Biochemist: A leucine on one of the target's helices sits in the middle of the site this nanobody covers. The target is a GntR family transcriptional regulator from Peptoniphilus, possibly just one domain of it.

Its sequence is: MFNINLKSSVPIYKQIVDSIRDSIVKGMFLEGDKLPSVREMAKLLLVNESTVQRAYRELESMGVIKTIVGRGTFIEFDKSRELLEKENVKRKIASVFKEAIYHELSLEDIEEIYRNVEKEAESNATNK

The starting nanobody is: EVQLVESGGGLVQAGGSLRLSCVASGITSDTLNGAWYRQPPGNERDWVATIWGPLILYADSVKGRFTVSRDNAKNTLYLQMNSLEPEDTATYYCWDAESEIWGQGTLVTVSS

Modelled complex:
């Protein structure tokens, strides 16, 4: 269950991509489940077909959906829940990195932070 | 012939709840996929929520207050509306994805 803000400055196609990815990560889809066609989704959301088409192309490039001509658009995620969870983490990291770059943190600063967190995780696991 | 009939609208005080129903007849699919829209007085029709298979999407304005669901055995879509506010006043319509038809609408009035 996901929210789309048609009046937001965030591109609508990005919101569609994120909503479908998050539904997959949360286990709401089964393998082989069908998505609405581009035309159907555009009508459902009252948006242009081109916006939905862009969203579906991005999802296809990520390997999470597949369109079979004459049959429809389907979820392709046999191994993918763990991989999609990793991709979600990567997206969060990218958002934080934009702020870090704005504040002039270097790649060296970021590496040091990572290493410190890595050491803390190892200490907790070994009950140091 | 496919027909959609919305019901459950009425007058409710702010903070109250209503459950709208949309009964579909003539549907050939085993699964009812569709959406809810609303048209406030004097304004254009706005999208409210979509249900398509396991996919459920909401407009941001109803986040956390409205829940869409369906009962395929009864060919019925539901919209549970909680914490209603005067700006939720509108005629609510359902739309069926298979037939691409609209219902007649049910009026919801939320008083302060």
């Amino acid at each position: 269950m996901f929210n789309i803000n048609l009046k937001s400055s965030v591109p609508i196609y990005k919101q569609i991509v994120d909503s479908i990815r998050d539904s997959i990560v949360k286990g709401m889809f089964l393998e082989g489940d069908k998505l609405p066609s581009v035309r159907e989704m555009a009508k459902l959301l009252l948006v242009n077909e081109s916006t939905v088409q862009r969203a579906y192309r991005e999802l296809e490039s990520m390997g999470v959906i597949k369109t079979i001509v004459g049959r429809g658009t389907f979820i392709e995620f046999d191994k993918s829940r763990e991989l999609l969870e990793k991709e979600n983490v990567k997206r969060k990291i990218a958002s934080v990195f934009k702020e870090a770059i704005y504040h002039e943190l270097s790649l060296e600063d970021i590496e040091e932070i990572y290493r410190n967190v890595e050491k803390e995780a190892e200490s907790n696991a070994t009950n140091k | 012939e496919v027909q959609l009939v919305e019901s459950g609208g009425g007058l409710v005080q702010a903070g109250g709840s209503l459950r709208l129903s949309c009964v579909a007849s003539g549907i050939t699919s085993d699964t009812l996929n569709g959406a809810w829209y609303r048209q406030p007085p004097g304004n254009e029709r706005d999208w409210v929520a979509t249900i398509w298979g396991p996919l459920i999407l909401y407009a941001d304005s109803v986040k956390g207050r409205f829940t869409v669901s369906r009962d395929n055995a009864k060919n019925t879509l539901y919209l549970q509306m909680n914490s209603l506010e005067p700006e939720d006043t509108a005629t609510y319509y359902c739309w069926d994805a298979e037939s691409e038809i609209w219902g007649q609408g049910t009026l919801v009035t939320v008083s302060s």

How does the binder sit?

Structural biologist: All structures here are modelled, so every effect on binding is a prediction. Numbering runs sequentially along each chain, without an antibody scheme. That leucine is the target's L44, and the binder's Y37, W47, T50, W52 and W95 gather around it. The binder's Y58 and D60 make backbone hydrogen bonds with the target's N-terminal strand. Each variant is compared with the parent, the best design so far.

Biochemist: Would L55->F, in CDR2, make the binder better?

Structural biologist: Probably not; it looks far worse. The leucine rests against the target's F29, and with phenylalanine no reliable pose emerges. The ring may be too bulky there.

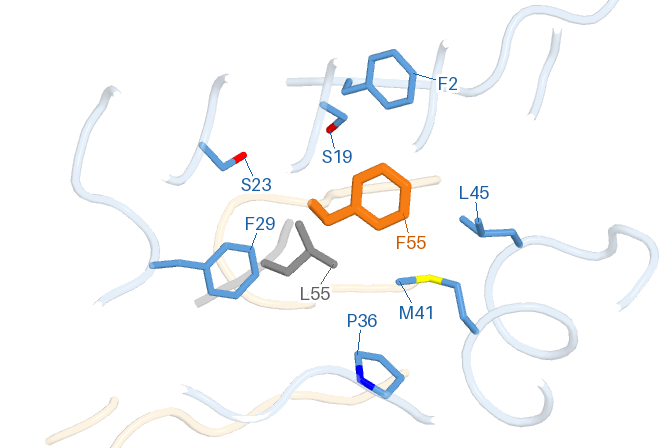
L55->F near the target's F29, P36 and M41, with the old side chain gray, the new one orange and target residues blue. Here and below, any dashes link polar atoms that lie close in one sampled model; the text counts only contacts that most of the models share.

Biochemist: If A97->V, in CDR3, were the only difference, would binding remain the same?

Structural biologist: No, it is predicted to increase. Alanine makes no steady contact, whereas valine reaches the target's E40, probably covering the nonpolar stem of that side chain. This variant becomes the parent.

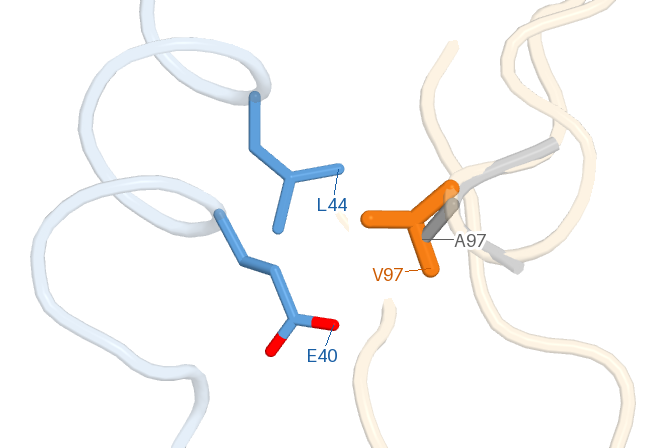
A97->V with the target's E40 and L44.

Biochemist: What verdict would you give L57->S, in CDR2?

Structural biologist: Unfavourable; predicted binding goes down. Leucine lies against the target's I4 and L45, while serine only grazes L44 in a changed pose. A small polar group seems a poor partner for that hydrophobic patch.

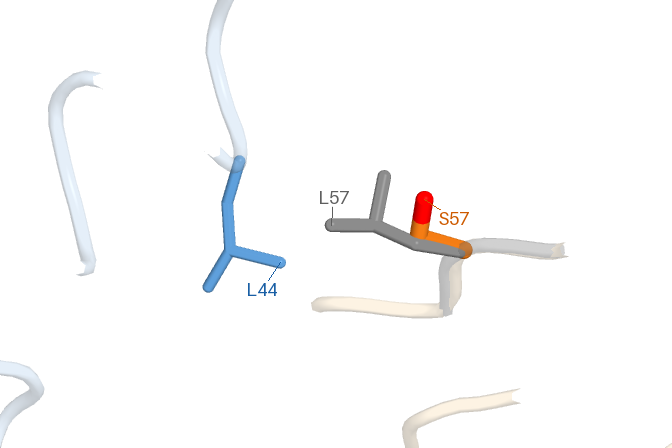
L57->S with the target's L44, the old binder laid onto the new pose.

Biochemist: Should I prioritize W52->V, in CDR2?

Structural biologist: No; expected binding falls sharply. Tryptophan covers the target's L35, P36 and E40, and the valine variant has no dependable placement. Valine is probably too short to span that surface.

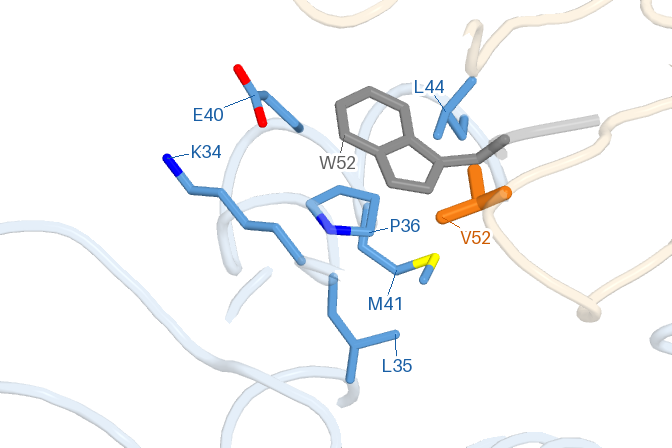
W52->V near the target's L35, P36 and E40.

Biochemist: Would L55->T improve the binder?

Structural biologist: Probably not; it looks much worse. No convincing complex remains. Threonine is shorter and more polar than leucine, and may be unable to keep the contact with the target's F29.

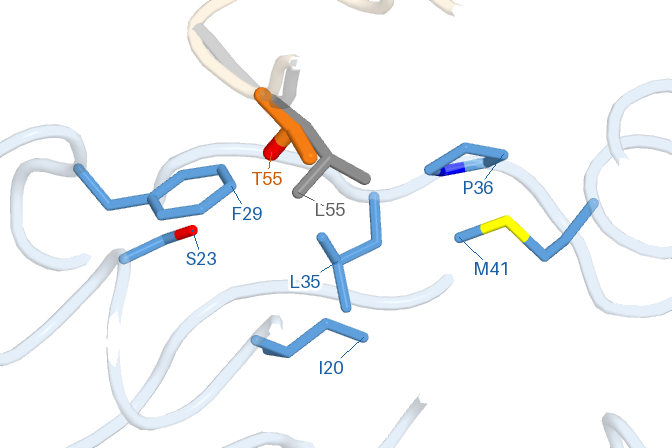
L55->T on the parent's pose, near the target's F29, L35 and P36.

Biochemist: With only A35->L changed, in CDR1, would binding stay the same?

Structural biologist: No, a large decrease is predicted. Alanine just brushes the target's L44, and leucine leaves the pose uncertain. I infer that there is little spare room.

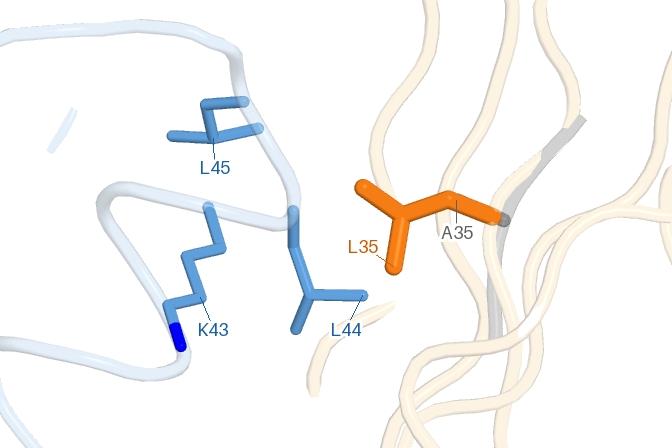
A35->L on the parent's pose, near the target's K43, L44 and L45.

Biochemist: And your verdict on A35->S?

Structural biologist: Neutral; predicted binding is flat. Serine fits and hydrogen-bonds to the backbone of the target's L44, but burying a hydroxyl may cost about what that bond returns. The parent keeps alanine.

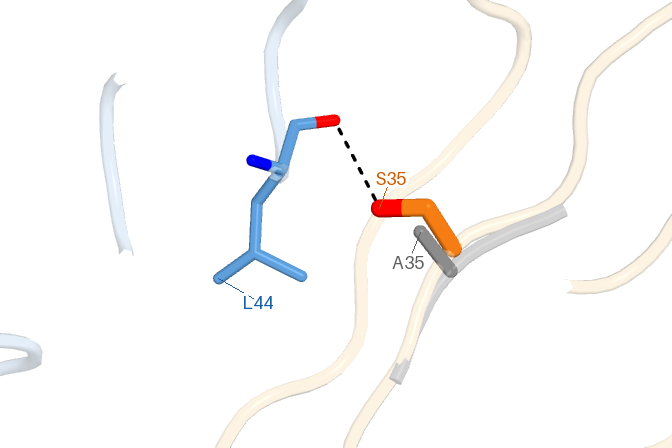
A35->S with the target's L44.

Biochemist: Is W95->F, in CDR3, one to prioritize?

Structural biologist: No; computed binding falls. Tryptophan presses on the target's K43 and L44, which the smaller ring hardly reaches. Elsewhere, the binder's L55 gains the target's P36, while its P54 loses the target's M28.

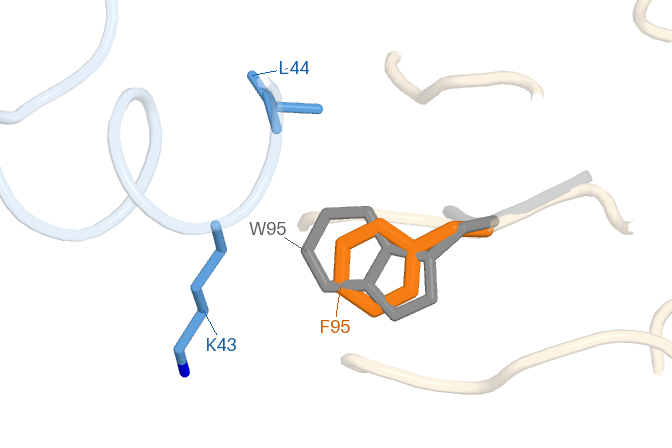
W95->F with the target's K43 and L44.

Biochemist: Would W95->Q make it better?

Structural biologist: Probably not; it looks far worse, with no trustworthy pose. Flexible, polar glutamine presumably cannot replace a broad ring against the target's L44 and the hydrocarbon stem of K43.

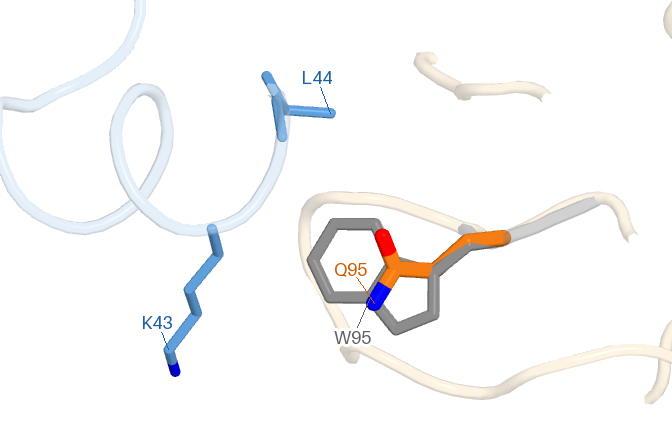
W95->Q on the parent's pose, near the target's K43 and L44.

Biochemist: If L55->F were made now, with V97 in the parent, would binding remain the same?

Structural biologist: No, it is again predicted to drop steeply. The leucine's contact with the target's F29 gives way to an unresolved pose, so the CDR3 replacement offers no rescue.

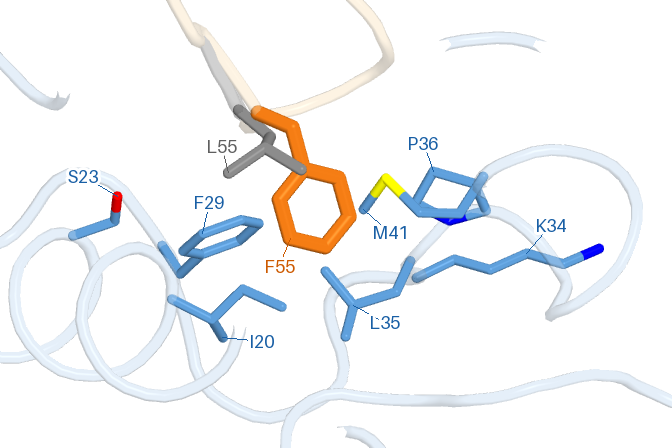
L55->F on the parent's pose, near the target's F29, L35 and P36.

Biochemist: How would you judge A59->I, in CDR2?

Structural biologist: Neutral; expected binding holds level. Alanine skims the target's N3 and I4, and isoleucine settles against L6. The contacts don't explain why that brings no gain. Alanine stays.

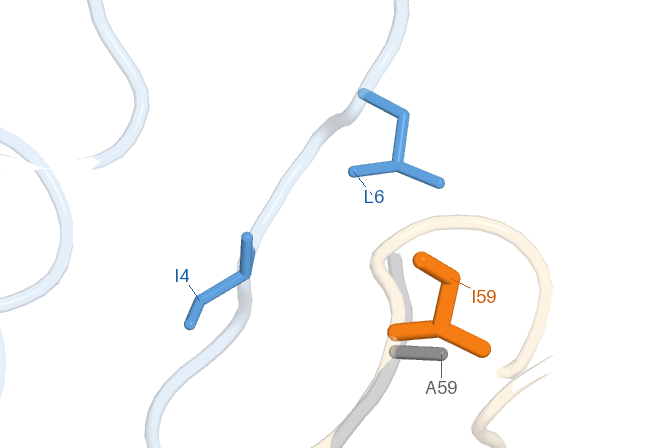
A59->I with the target's I4 and L6.

Biochemist: Should I prioritize L55->I?

Structural biologist: No; predicted binding falls heavily, and the binder has no settled placement. Isoleucine matches leucine in size but branches nearer the backbone. With phenylalanine and threonine also faring badly, leucine's particular shape seems to matter beside the target's F29.

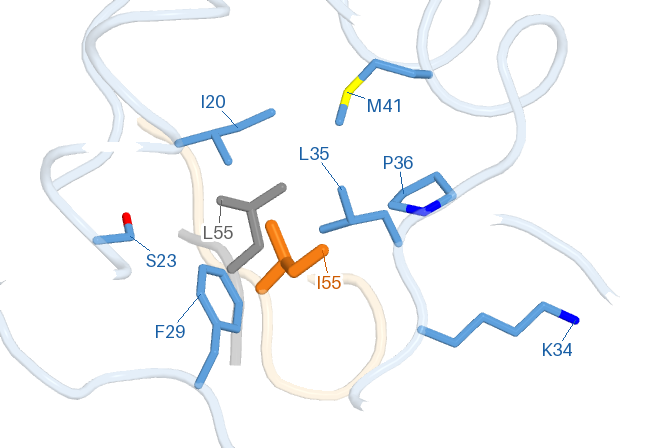
L55->I near the target's F29, L35 and P36.

Biochemist: Would T50->F, in CDR2, help?

Structural biologist: Probably not; it looks much worse. Threonine nestles against the target's L44, and with phenylalanine no credible pose is found. The ring likely crowds the centre of the interface.

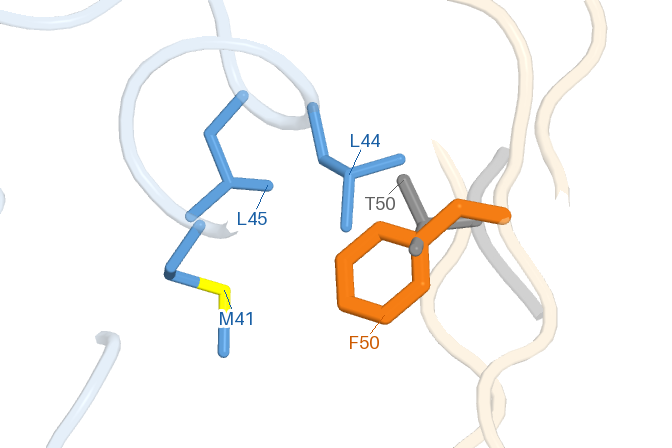
T50->F near the target's M41, L44 and L45.

Biochemist: If Y58->L, in CDR2, were the sole change, would binding be unaltered?

Structural biologist: No, it is predicted to increase. Like tyrosine, leucine touches the target's M1 and pairs its backbone with F2 and I4, but it adds a backbone hydrogen bond to N3. The binder's L55 and L57 also gain the target's F2, and its T67 gains M1. The target's strand may sit more snugly beside the smaller side chain. This is the new parent.

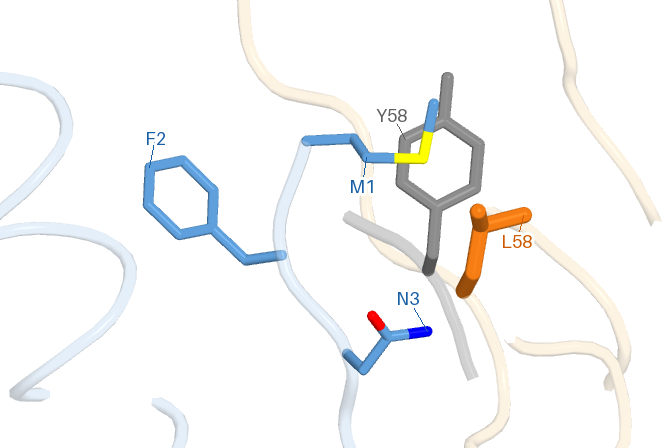
Y58->L with the target's M1, F2 and N3.

Biochemist: What is your verdict on W52->F?

Structural biologist: Favourable; predicted binding goes up. Phenylalanine keeps the target's L35 and P36 but gives up E40 and tryptophan's hydrogen bond to the K34 backbone. The binder's L57 gains the target's M41, while the recently added contacts with F2 and N3 disappear. A smaller ring may let CDR2 seat better, though the contacts alone don't explain the gain. It is carried forward.

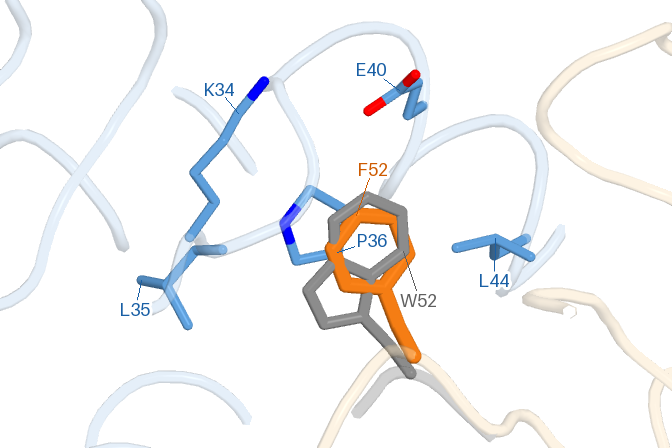
W52->F with the target's K34, L35, P36 and E40.

Biochemist: Should I prioritize the reversion V97->A?

Structural biologist: No; expected binding falls. Valine now lies against the target's E40 and L44, whereas alanine scarcely meets L44. The binder's F52 picks up both residues, apparently without compensating. Valine stays.

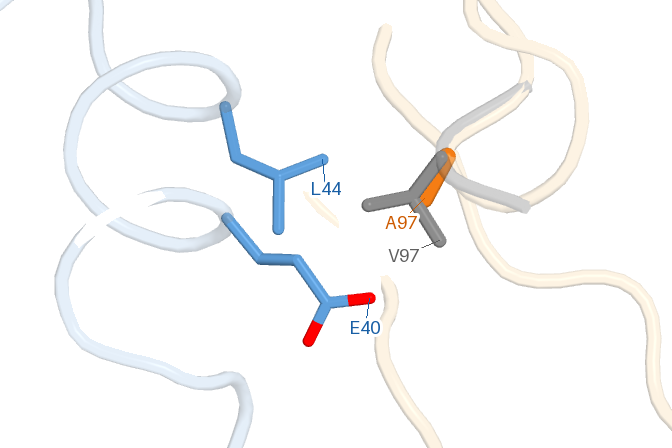
V97->A with the target's E40 and L44.

Biochemist: Would G34->L, in CDR1, make the binder better?

Structural biologist: Probably not; it looks far worse. Glycine lightly touches the target's L44, and leucine leaves no well-defined complex. It may clash there or disturb the nanobody's own backbone.

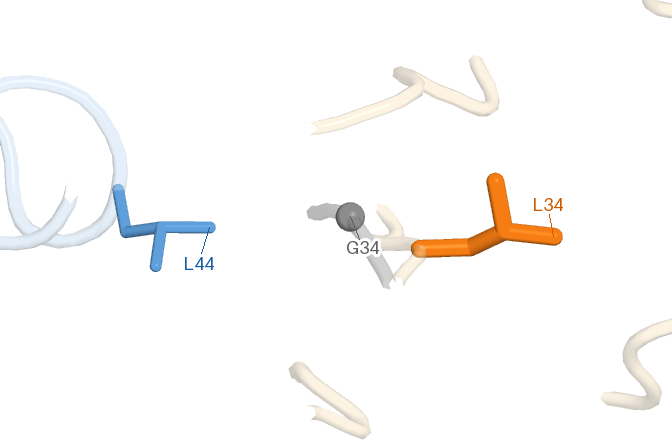
G34->L near the target's L44.

Biochemist: With F52->V alone, would binding remain the same?

Structural biologist: No, it is predicted to decrease greatly. The ring over the target's L35 and P36 is gone, and the pose becomes unreliable. Since tryptophan and phenylalanine both serve, this position seems to need a flat aromatic face.

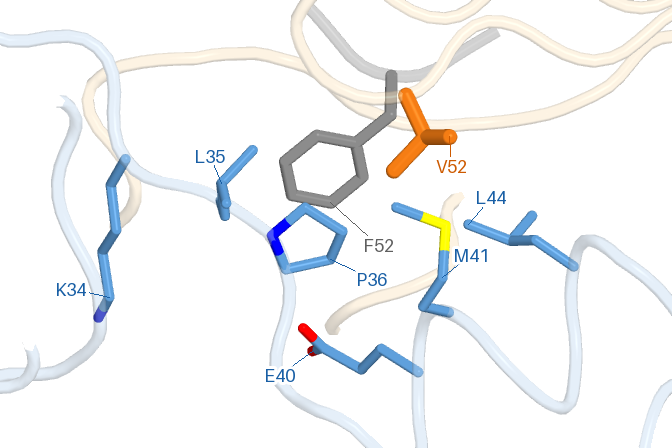
F52->V near the target's L35, P36 and E40.

Biochemist: What verdict would you give L57->I?

Structural biologist: Unfavourable; computed binding goes down. Isoleucine retains the target's I4 and L45 but misses M41. The binder's W47 also loses the target's L6, although its L58 regains the hydrogen bond to N3. Together with serine's result, this suggests that both leucine's hydrophobicity and its reach matter.

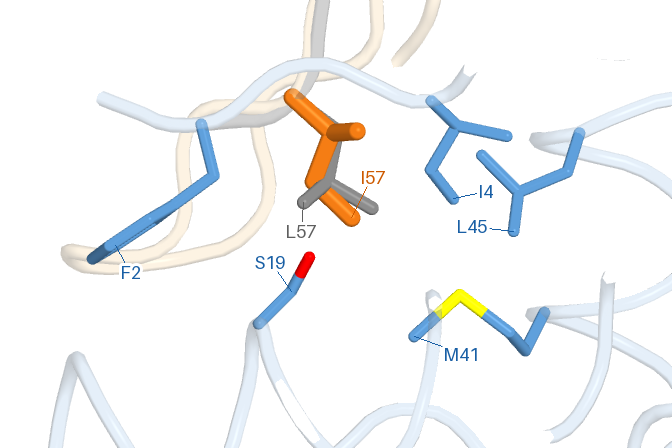
L57->I with the target's I4, M41 and L45.

Biochemist: Which design comes out best overall?

Structural biologist: The one carrying W52->F/Y58->L/A97->V. It is predicted to bind far better than the start, with moderate confidence in the modelled interface.

Its sequence is: EVQLVESGGGLVQAGGSLRLSCVASGITSDTLNGAWYRQPPGNERDWVATIFGPLILLADSVKGRFTVSRDNAKNTLYLQMNSLEPEDTATYYCWDVESEIWGQGTLVTVSS

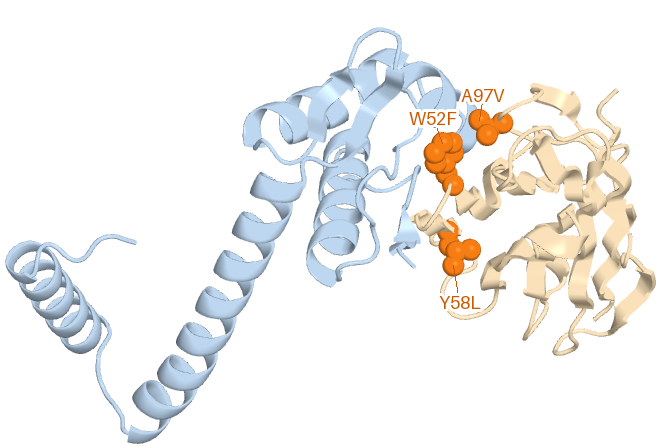
The final complex, with the target pale blue, the binder pale orange and the side chains that differ from the start as orange spheres.

Biochemist: So what does this target want from a binder?

Structural biologist: The predictions favor a close, largely hydrophobic fit around the target's L44. On the binder, that means tryptophan at 95, valine at 97 and small residues at 34, 35 and 50. In CDR2 they favor phenylalanine at 52 over the target's L35 and P36, leucine at 55 against F29, and leucine at 57 against I4, M41 and L45. Leucine is also preferred to tyrosine at 58, where the backbone pairs with the target's strand.

The binder's Y37 and W47 hydrogen-bond to the target's backbone around L44, its D60 pairs with I4, and its E100 forms a salt bridge with K43, though no variant tests these. The predictions argue against bulk at 34, 35 or 50, against losing the ring at 52 or shrinking it at 95, and against replacing the leucines at 55 and 57, even with isoleucine.